Antibody Fv variants against a Rhizobiaceae DUF982 domain-containing protein

The starting design was an antibody Fv that sat against a DUF982 domain-containing protein from Rhizobiaceae, engaging it with loops from both VH and VL. All structures and outcomes described here were predicted computationally, and none was checked by experiment.

Target sequence: MAEIRKWARPISFVSPLTGDYRTIESASDAIAVLRGAGWPVQAGKQLREARKICVEVIDGKRPPAEARRAFIAAAVEAHVFVKEK

Starting design: VH: QVQLVQSGAEVKKPGASVKVSCKASGYTFTDTDMHWVRQAPGQGLEWMGYIYPRSGYTKYNEKFRGKATMTSDTSASTAYMELSSLRSDDTAVYYCARRNLIEGGLDYWGQGTTVTVSS VL: DIVMTQSPSTLSASVGDRVTITCKASQDIGNDLAWYQQKPGKAPKLLISDASSLKSGVPSRFSGSGSGTEFTLTISSLQPDDFATYFCQQYDSPPFTFGQGTKLEIK

Residues are numbered sequentially along each chain. VL D32, D50 and D92 formed salt bridges with a group of arginines on the target's helices, R35, R48 and R51. In CDR-H3, VH L101 and I102 packed against the helix carrying target R35, while CDR-H2 reached target T18, D20 and A37. Each candidate was made from the best design so far, the incumbent, and compared with it.

1. Introducing VH Y52L into the binder lowered its predicted affinity. The CDR-H2 tyrosine had rested against target T18 and A37 and hydrogen-bonded to D20. Leucine offers neither the ring nor the hydroxyl, which may explain the loss, although the candidate could not be placed reliably on the target.

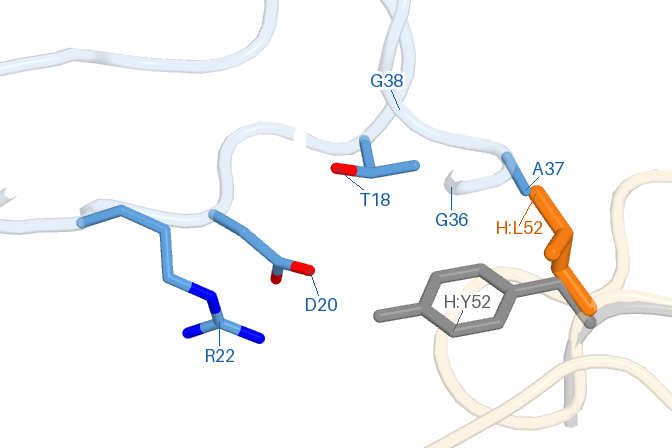
VH Y52L overlaid on the incumbent's pose near target T18, D20 and A37, with the old side chain gray, the new one orange and target residues blue. Here and below, any dashes link polar atoms that lie close in one sampled model; a bond that most other predictions lack is treated as absent in the text.

2. Bearing the VH I102Y mutation, the binder was predicted to bind less strongly. The CDR-H3 isoleucine had packed against target I31 and made a backbone hydrogen bond to R35. No dependable pose emerged with tyrosine, whose longer, more polar side chain may have fitted this spot poorly.

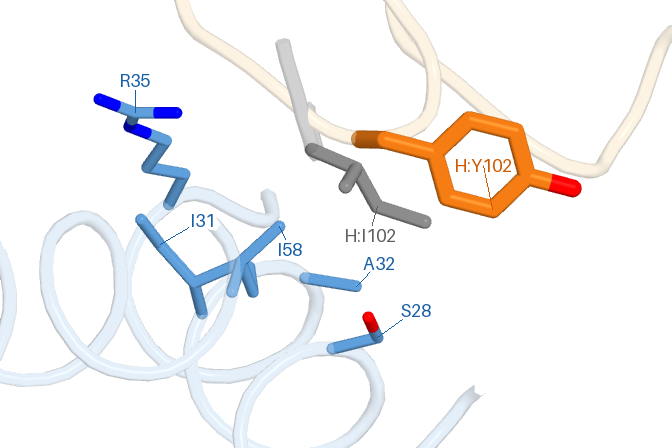
VH I102Y overlaid on the incumbent's pose near target S28, I31 and R35.

3. The binder bearing VH R99Y underperformed the incumbent in the predictions. This CDR-H3 arginine had lain against target R35 despite their shared positive charge. Removing the repulsion might have been expected to help, but the pose became uncertain, and the contacts did not readily explain why.

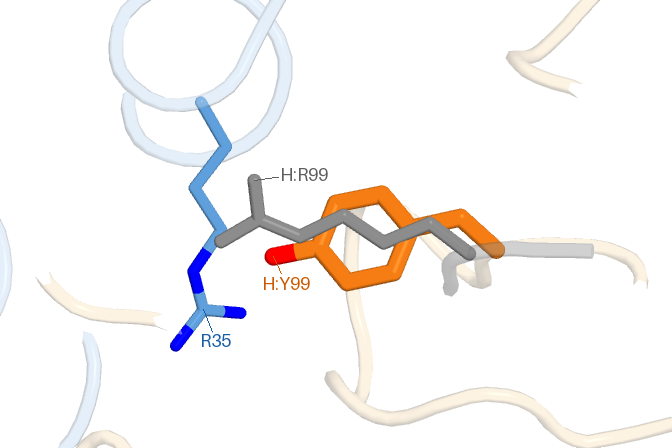
VH R99Y beside target R35.

4. Versus the incumbent, VH I102G was predicted to bind worse. Glycine removed the side chain that had met target I31, and the complex was poorly defined. Since tyrosine had also fared worse, the position seemed to suit a medium-sized aliphatic group, perhaps one that steadied the backbone bond to target R35.

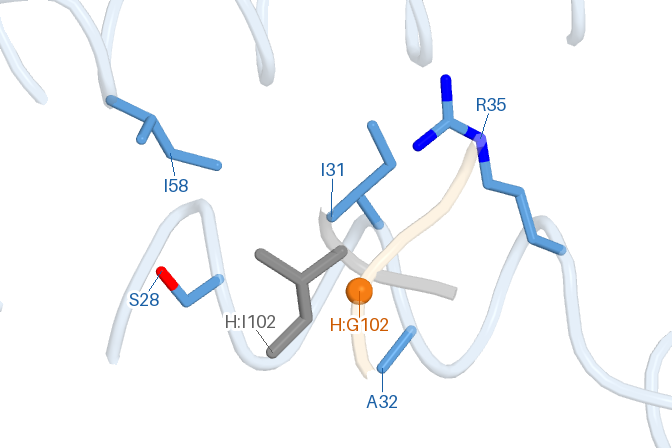
VH I102G overlaid on the incumbent's pose near target I31, A32 and R35.

5. The predicted effect of VH G104Q on affinity was detrimental. The CDR-H3 glycine had only grazed target R35, and the candidate had no reliable placement. So small a contact explained little, though the loop may have needed the compactness or backbone freedom of glycine.

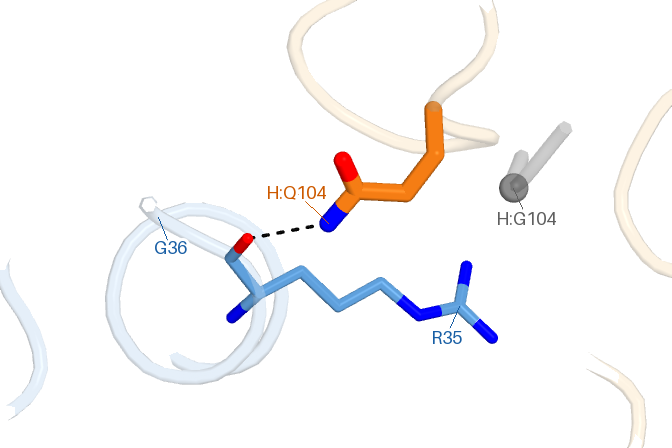
VH G104Q beside target R35 and G36.

6. Introducing VL K55Q lowered the binder's computed affinity. The CDR-L2 lysine had made no persistent contact with the target, yet replacing it with neutral glutamine left the pose in doubt. The interface contacts did not account for this result.

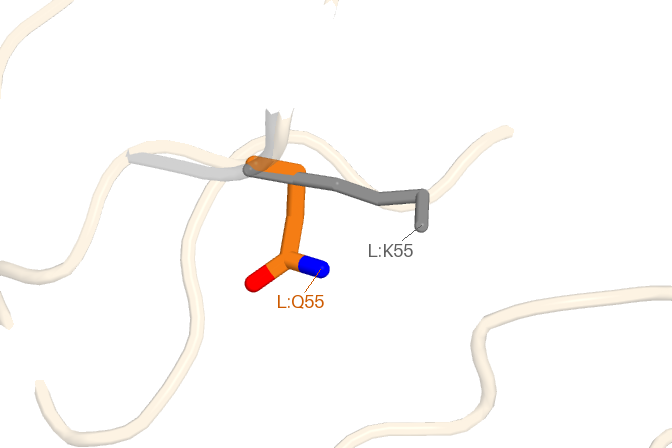
VL K55Q overlaid on the incumbent's pose, with no target residue close enough to be drawn.

7. Bearing VH I102W and VL D32W together, the binder was expected to bind less strongly. The isoleucine had contacted target I31 and R35, and the CDR-L1 aspartate had formed salt bridges with target R35 and R51. The candidate gave no trustworthy pose. Added bulk and lost charge pairing were both plausible causes, but the two mutations could not be separated.

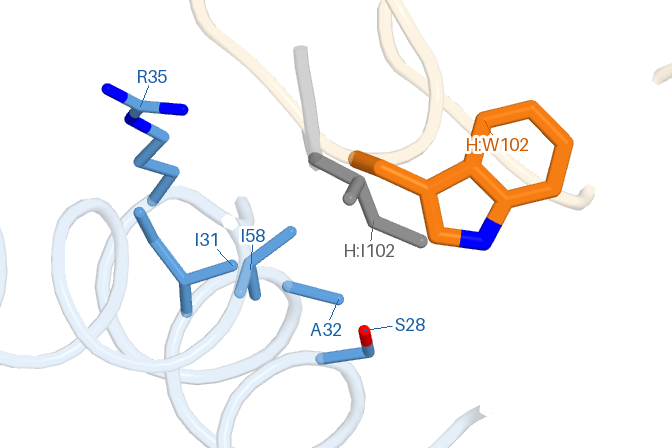
VH I102W overlaid on the incumbent's pose near target I31, R35 and I58.

8. The binder bearing VL D28W was predicted to underperform the incumbent. This CDR-L1 aspartate had been linked to target R48 by a backbone hydrogen bond, whereas the tryptophan's contacts could not be established. A backbone bond need not depend on the side chain, so the cost may have come from trading a negative charge near an arginine for a bulky ring.

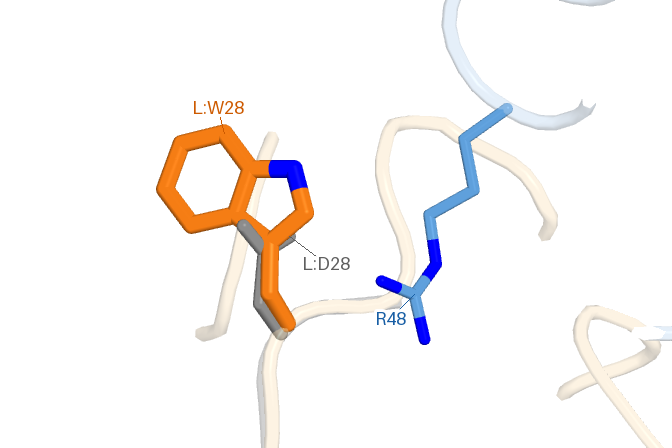
VL D28W overlaid on the incumbent's pose near target R48.

9. Versus the incumbent, VL G30M was predicted to bind far better. Glycine in CDR-L1 had scarcely reached target R48, whereas methionine packed against both R48 and K52. Its flexible, nonpolar side chain probably suited the aliphatic stems of these helical residues. Elsewhere, the hydrogen bond from VH Y52 to target D20 was lost, as was the packing of VH S55 on target T18 and of VL P94 on target Q42. The candidate became the incumbent.

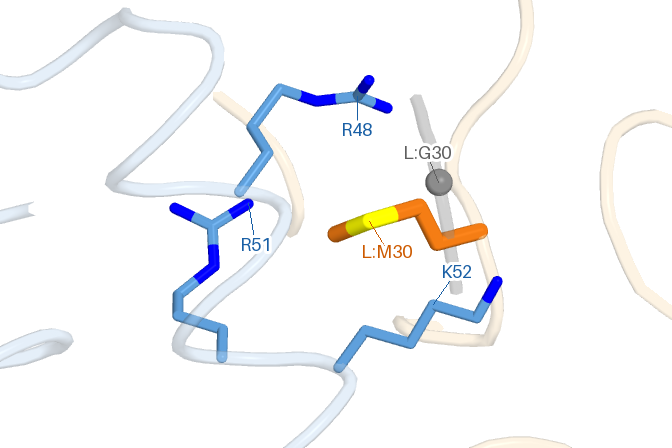
VL G30M beside target R48, R51 and K52.

10. The combined effect of VH R54K and VH G104L on predicted affinity was strongly detrimental. The CDR-H2 arginine had lain against target T18 and formed a salt bridge with D20, while the glycine had brushed target R35. No reliable pose was obtained. Lysine keeps the charge but changes the hydrogen-bonding geometry, and leucine, like glutamine earlier, may have strained CDR-H3. Either mutation could have been responsible.

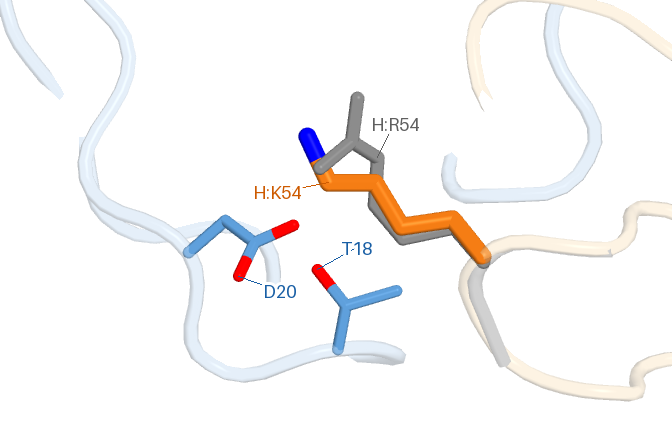
VH R54K overlaid on the incumbent's pose near target T18 and D20.

11. Introducing VH R99S sharply lowered the predicted affinity. Serine removed both the like charge beside target R35 and the long side chain that had packed against it, leaving the binder's position uncertain. With both a large and a small neutral replacement disfavored, arginine may have contributed packing or loop support that outweighed the repulsion.

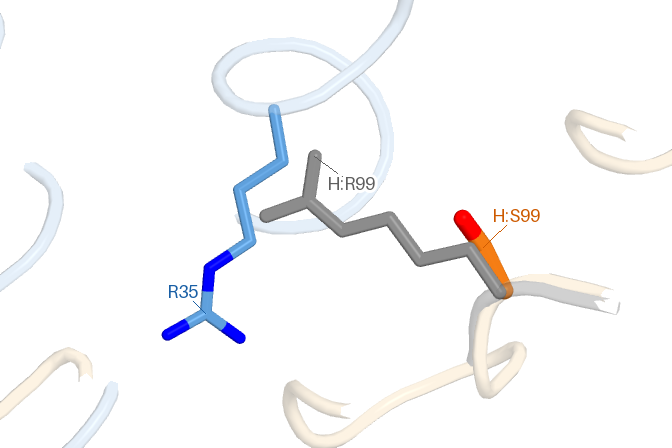
VH R99S overlaid on the incumbent's pose near target R35.

12. Bearing VH Y50R, the binder was predicted to bind far less strongly. The CDR-H2 tyrosine had rested on A37 in a target loop, and the arginine variant could not be placed with confidence. A flexible, charged side chain was probably a poorer partner for the alanine methyl group than an aromatic ring.

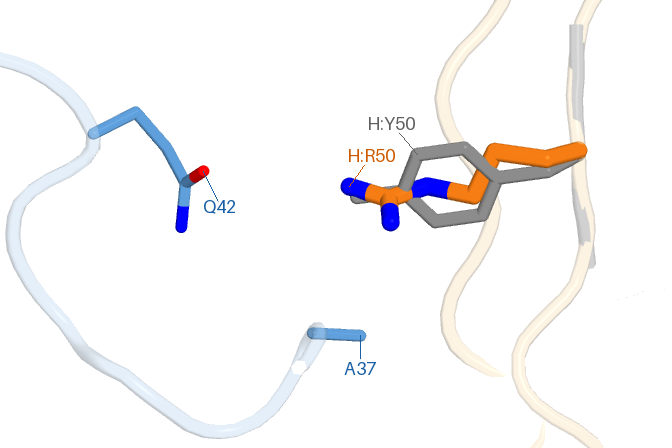
VH Y50R overlaid on the incumbent's pose near target A37 and Q42.

13. The binder bearing VL P94Y outperformed the incumbent in the predictions. The CDR-L3 proline had by then no steady contact, and tyrosine touched target R35 and Q42 only lightly. VH Y52, however, gained packing against target T18 and D20 and recovered its hydrogen bond to D20, so the benefit may have been an indirect one of seating. The mutation was carried forward.

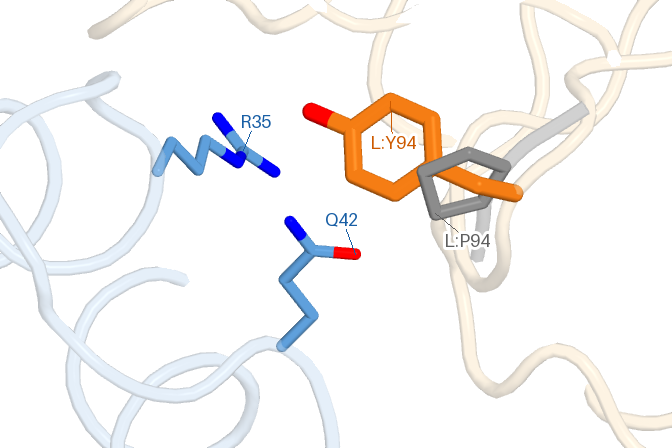
VL P94Y beside target R35 and Q42.

14. Versus the incumbent, VH E103R with VL S93L was predicted to bind better. In CDR-H3, glutamate had only skimmed target R35, whereas arginine lay against target I58 and formed a salt bridge with D59. In CDR-L3, serine had made no lasting contact, whereas leucine packed against target A43. Charge pairing and nonpolar contact could each have helped, but neither mutation was tried alone. Both were retained.

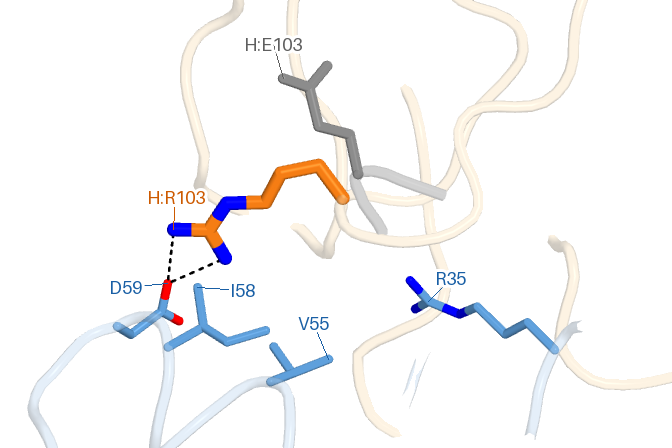
VH E103R with target R35, V55, I58 and D59.

15. The predicted effect of VL N31L on affinity was beneficial. The CDR-L1 asparagine had made glancing contact with target K52, V55 and E56, and leucine packed against the same residues. It probably better matched the nonpolar patch formed by the valine and the stems of its charged neighbors. VH Y57 also gained packing against target G38, and VL D92 against target R48. This candidate became the incumbent.

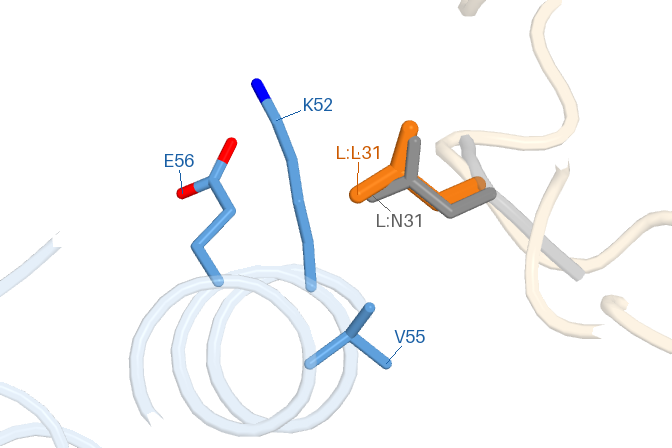
VL N31L beside target K52, V55 and E56.

16. Introducing VH K59S left the predicted affinity about the same. The CDR-H2 lysine had hydrogen-bonded to target Q42, while serine made no consistent contact. The bond apparently added little, perhaps because water could satisfy both partners. The incumbent was kept, with its lysine.

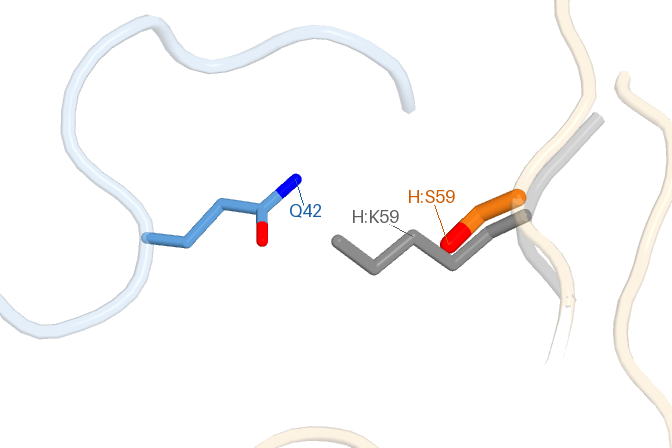
VH K59S with target Q42.

The best design was candidate 15, which carried VH E103R and VL G30M, N31L, S93L and P94Y. It ranked far above the starting design, and its interface was predicted with confidence.

Final design: VH: QVQLVQSGAEVKKPGASVKVSCKASGYTFTDTDMHWVRQAPGQGLEWMGYIYPRSGYTKYNEKFRGKATMTSDTSASTAYMELSSLRSDDTAVYYCARRNLIRGGLDYWGQGTTVTVSS VL: DIVMTQSPSTLSASVGDRVTITCKASQDIMLDLAWYQQKPGKAPKLLISDASSLKSGVPSRFSGSGSGTEFTLTISSLQPDDFATYFCQQYDLYPFTFGQGTKLEIK

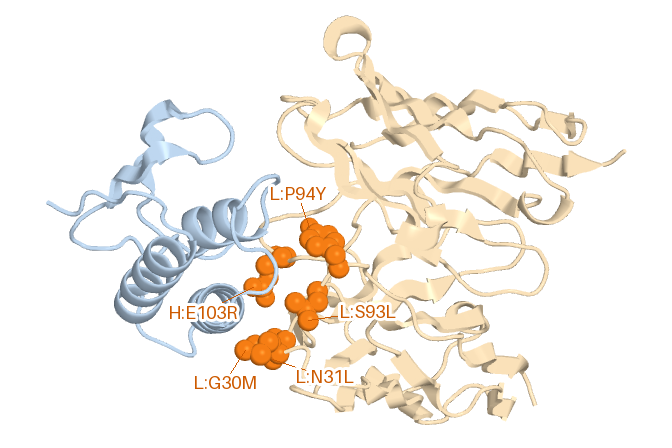
The final complex, with the target pale blue, the binder pale orange and the side chains that differ from the start shown as orange spheres.

Overall, the predictions favored a binder that met the target's helical arginines with carboxylates and surrounded them with nonpolar packing. Aspartates at VL 32, 50 and 92 paired with the group formed by target R35, R48 and R51, supported by backbone hydrogen bonds involving VH L101, VH I102 and VL D28. Methionine at VL 30 and leucine at VL 31 covered the target helix from R48 to E56, with methionine giving the clearest gain. Tyrosines at VH 50 and 52 suited the loop around target A37, and tyrosine was preferred to proline at VL 94. Arginine at VH 103, facing target D59, and leucine at VL 93, facing target A43, were favored as a pair, while VH 59 accepted either lysine or serine.

The predictions disfavored an aromatic residue or glycine at VH 102, an added side chain at VH 104, loss of the rings at VH 50 and 52, and tryptophan in place of the CDR-L1 aspartates, although VL 32 was changed only in combination. They also favored keeping VH R99 and VL K55, whose value was not evident from their contacts with the target.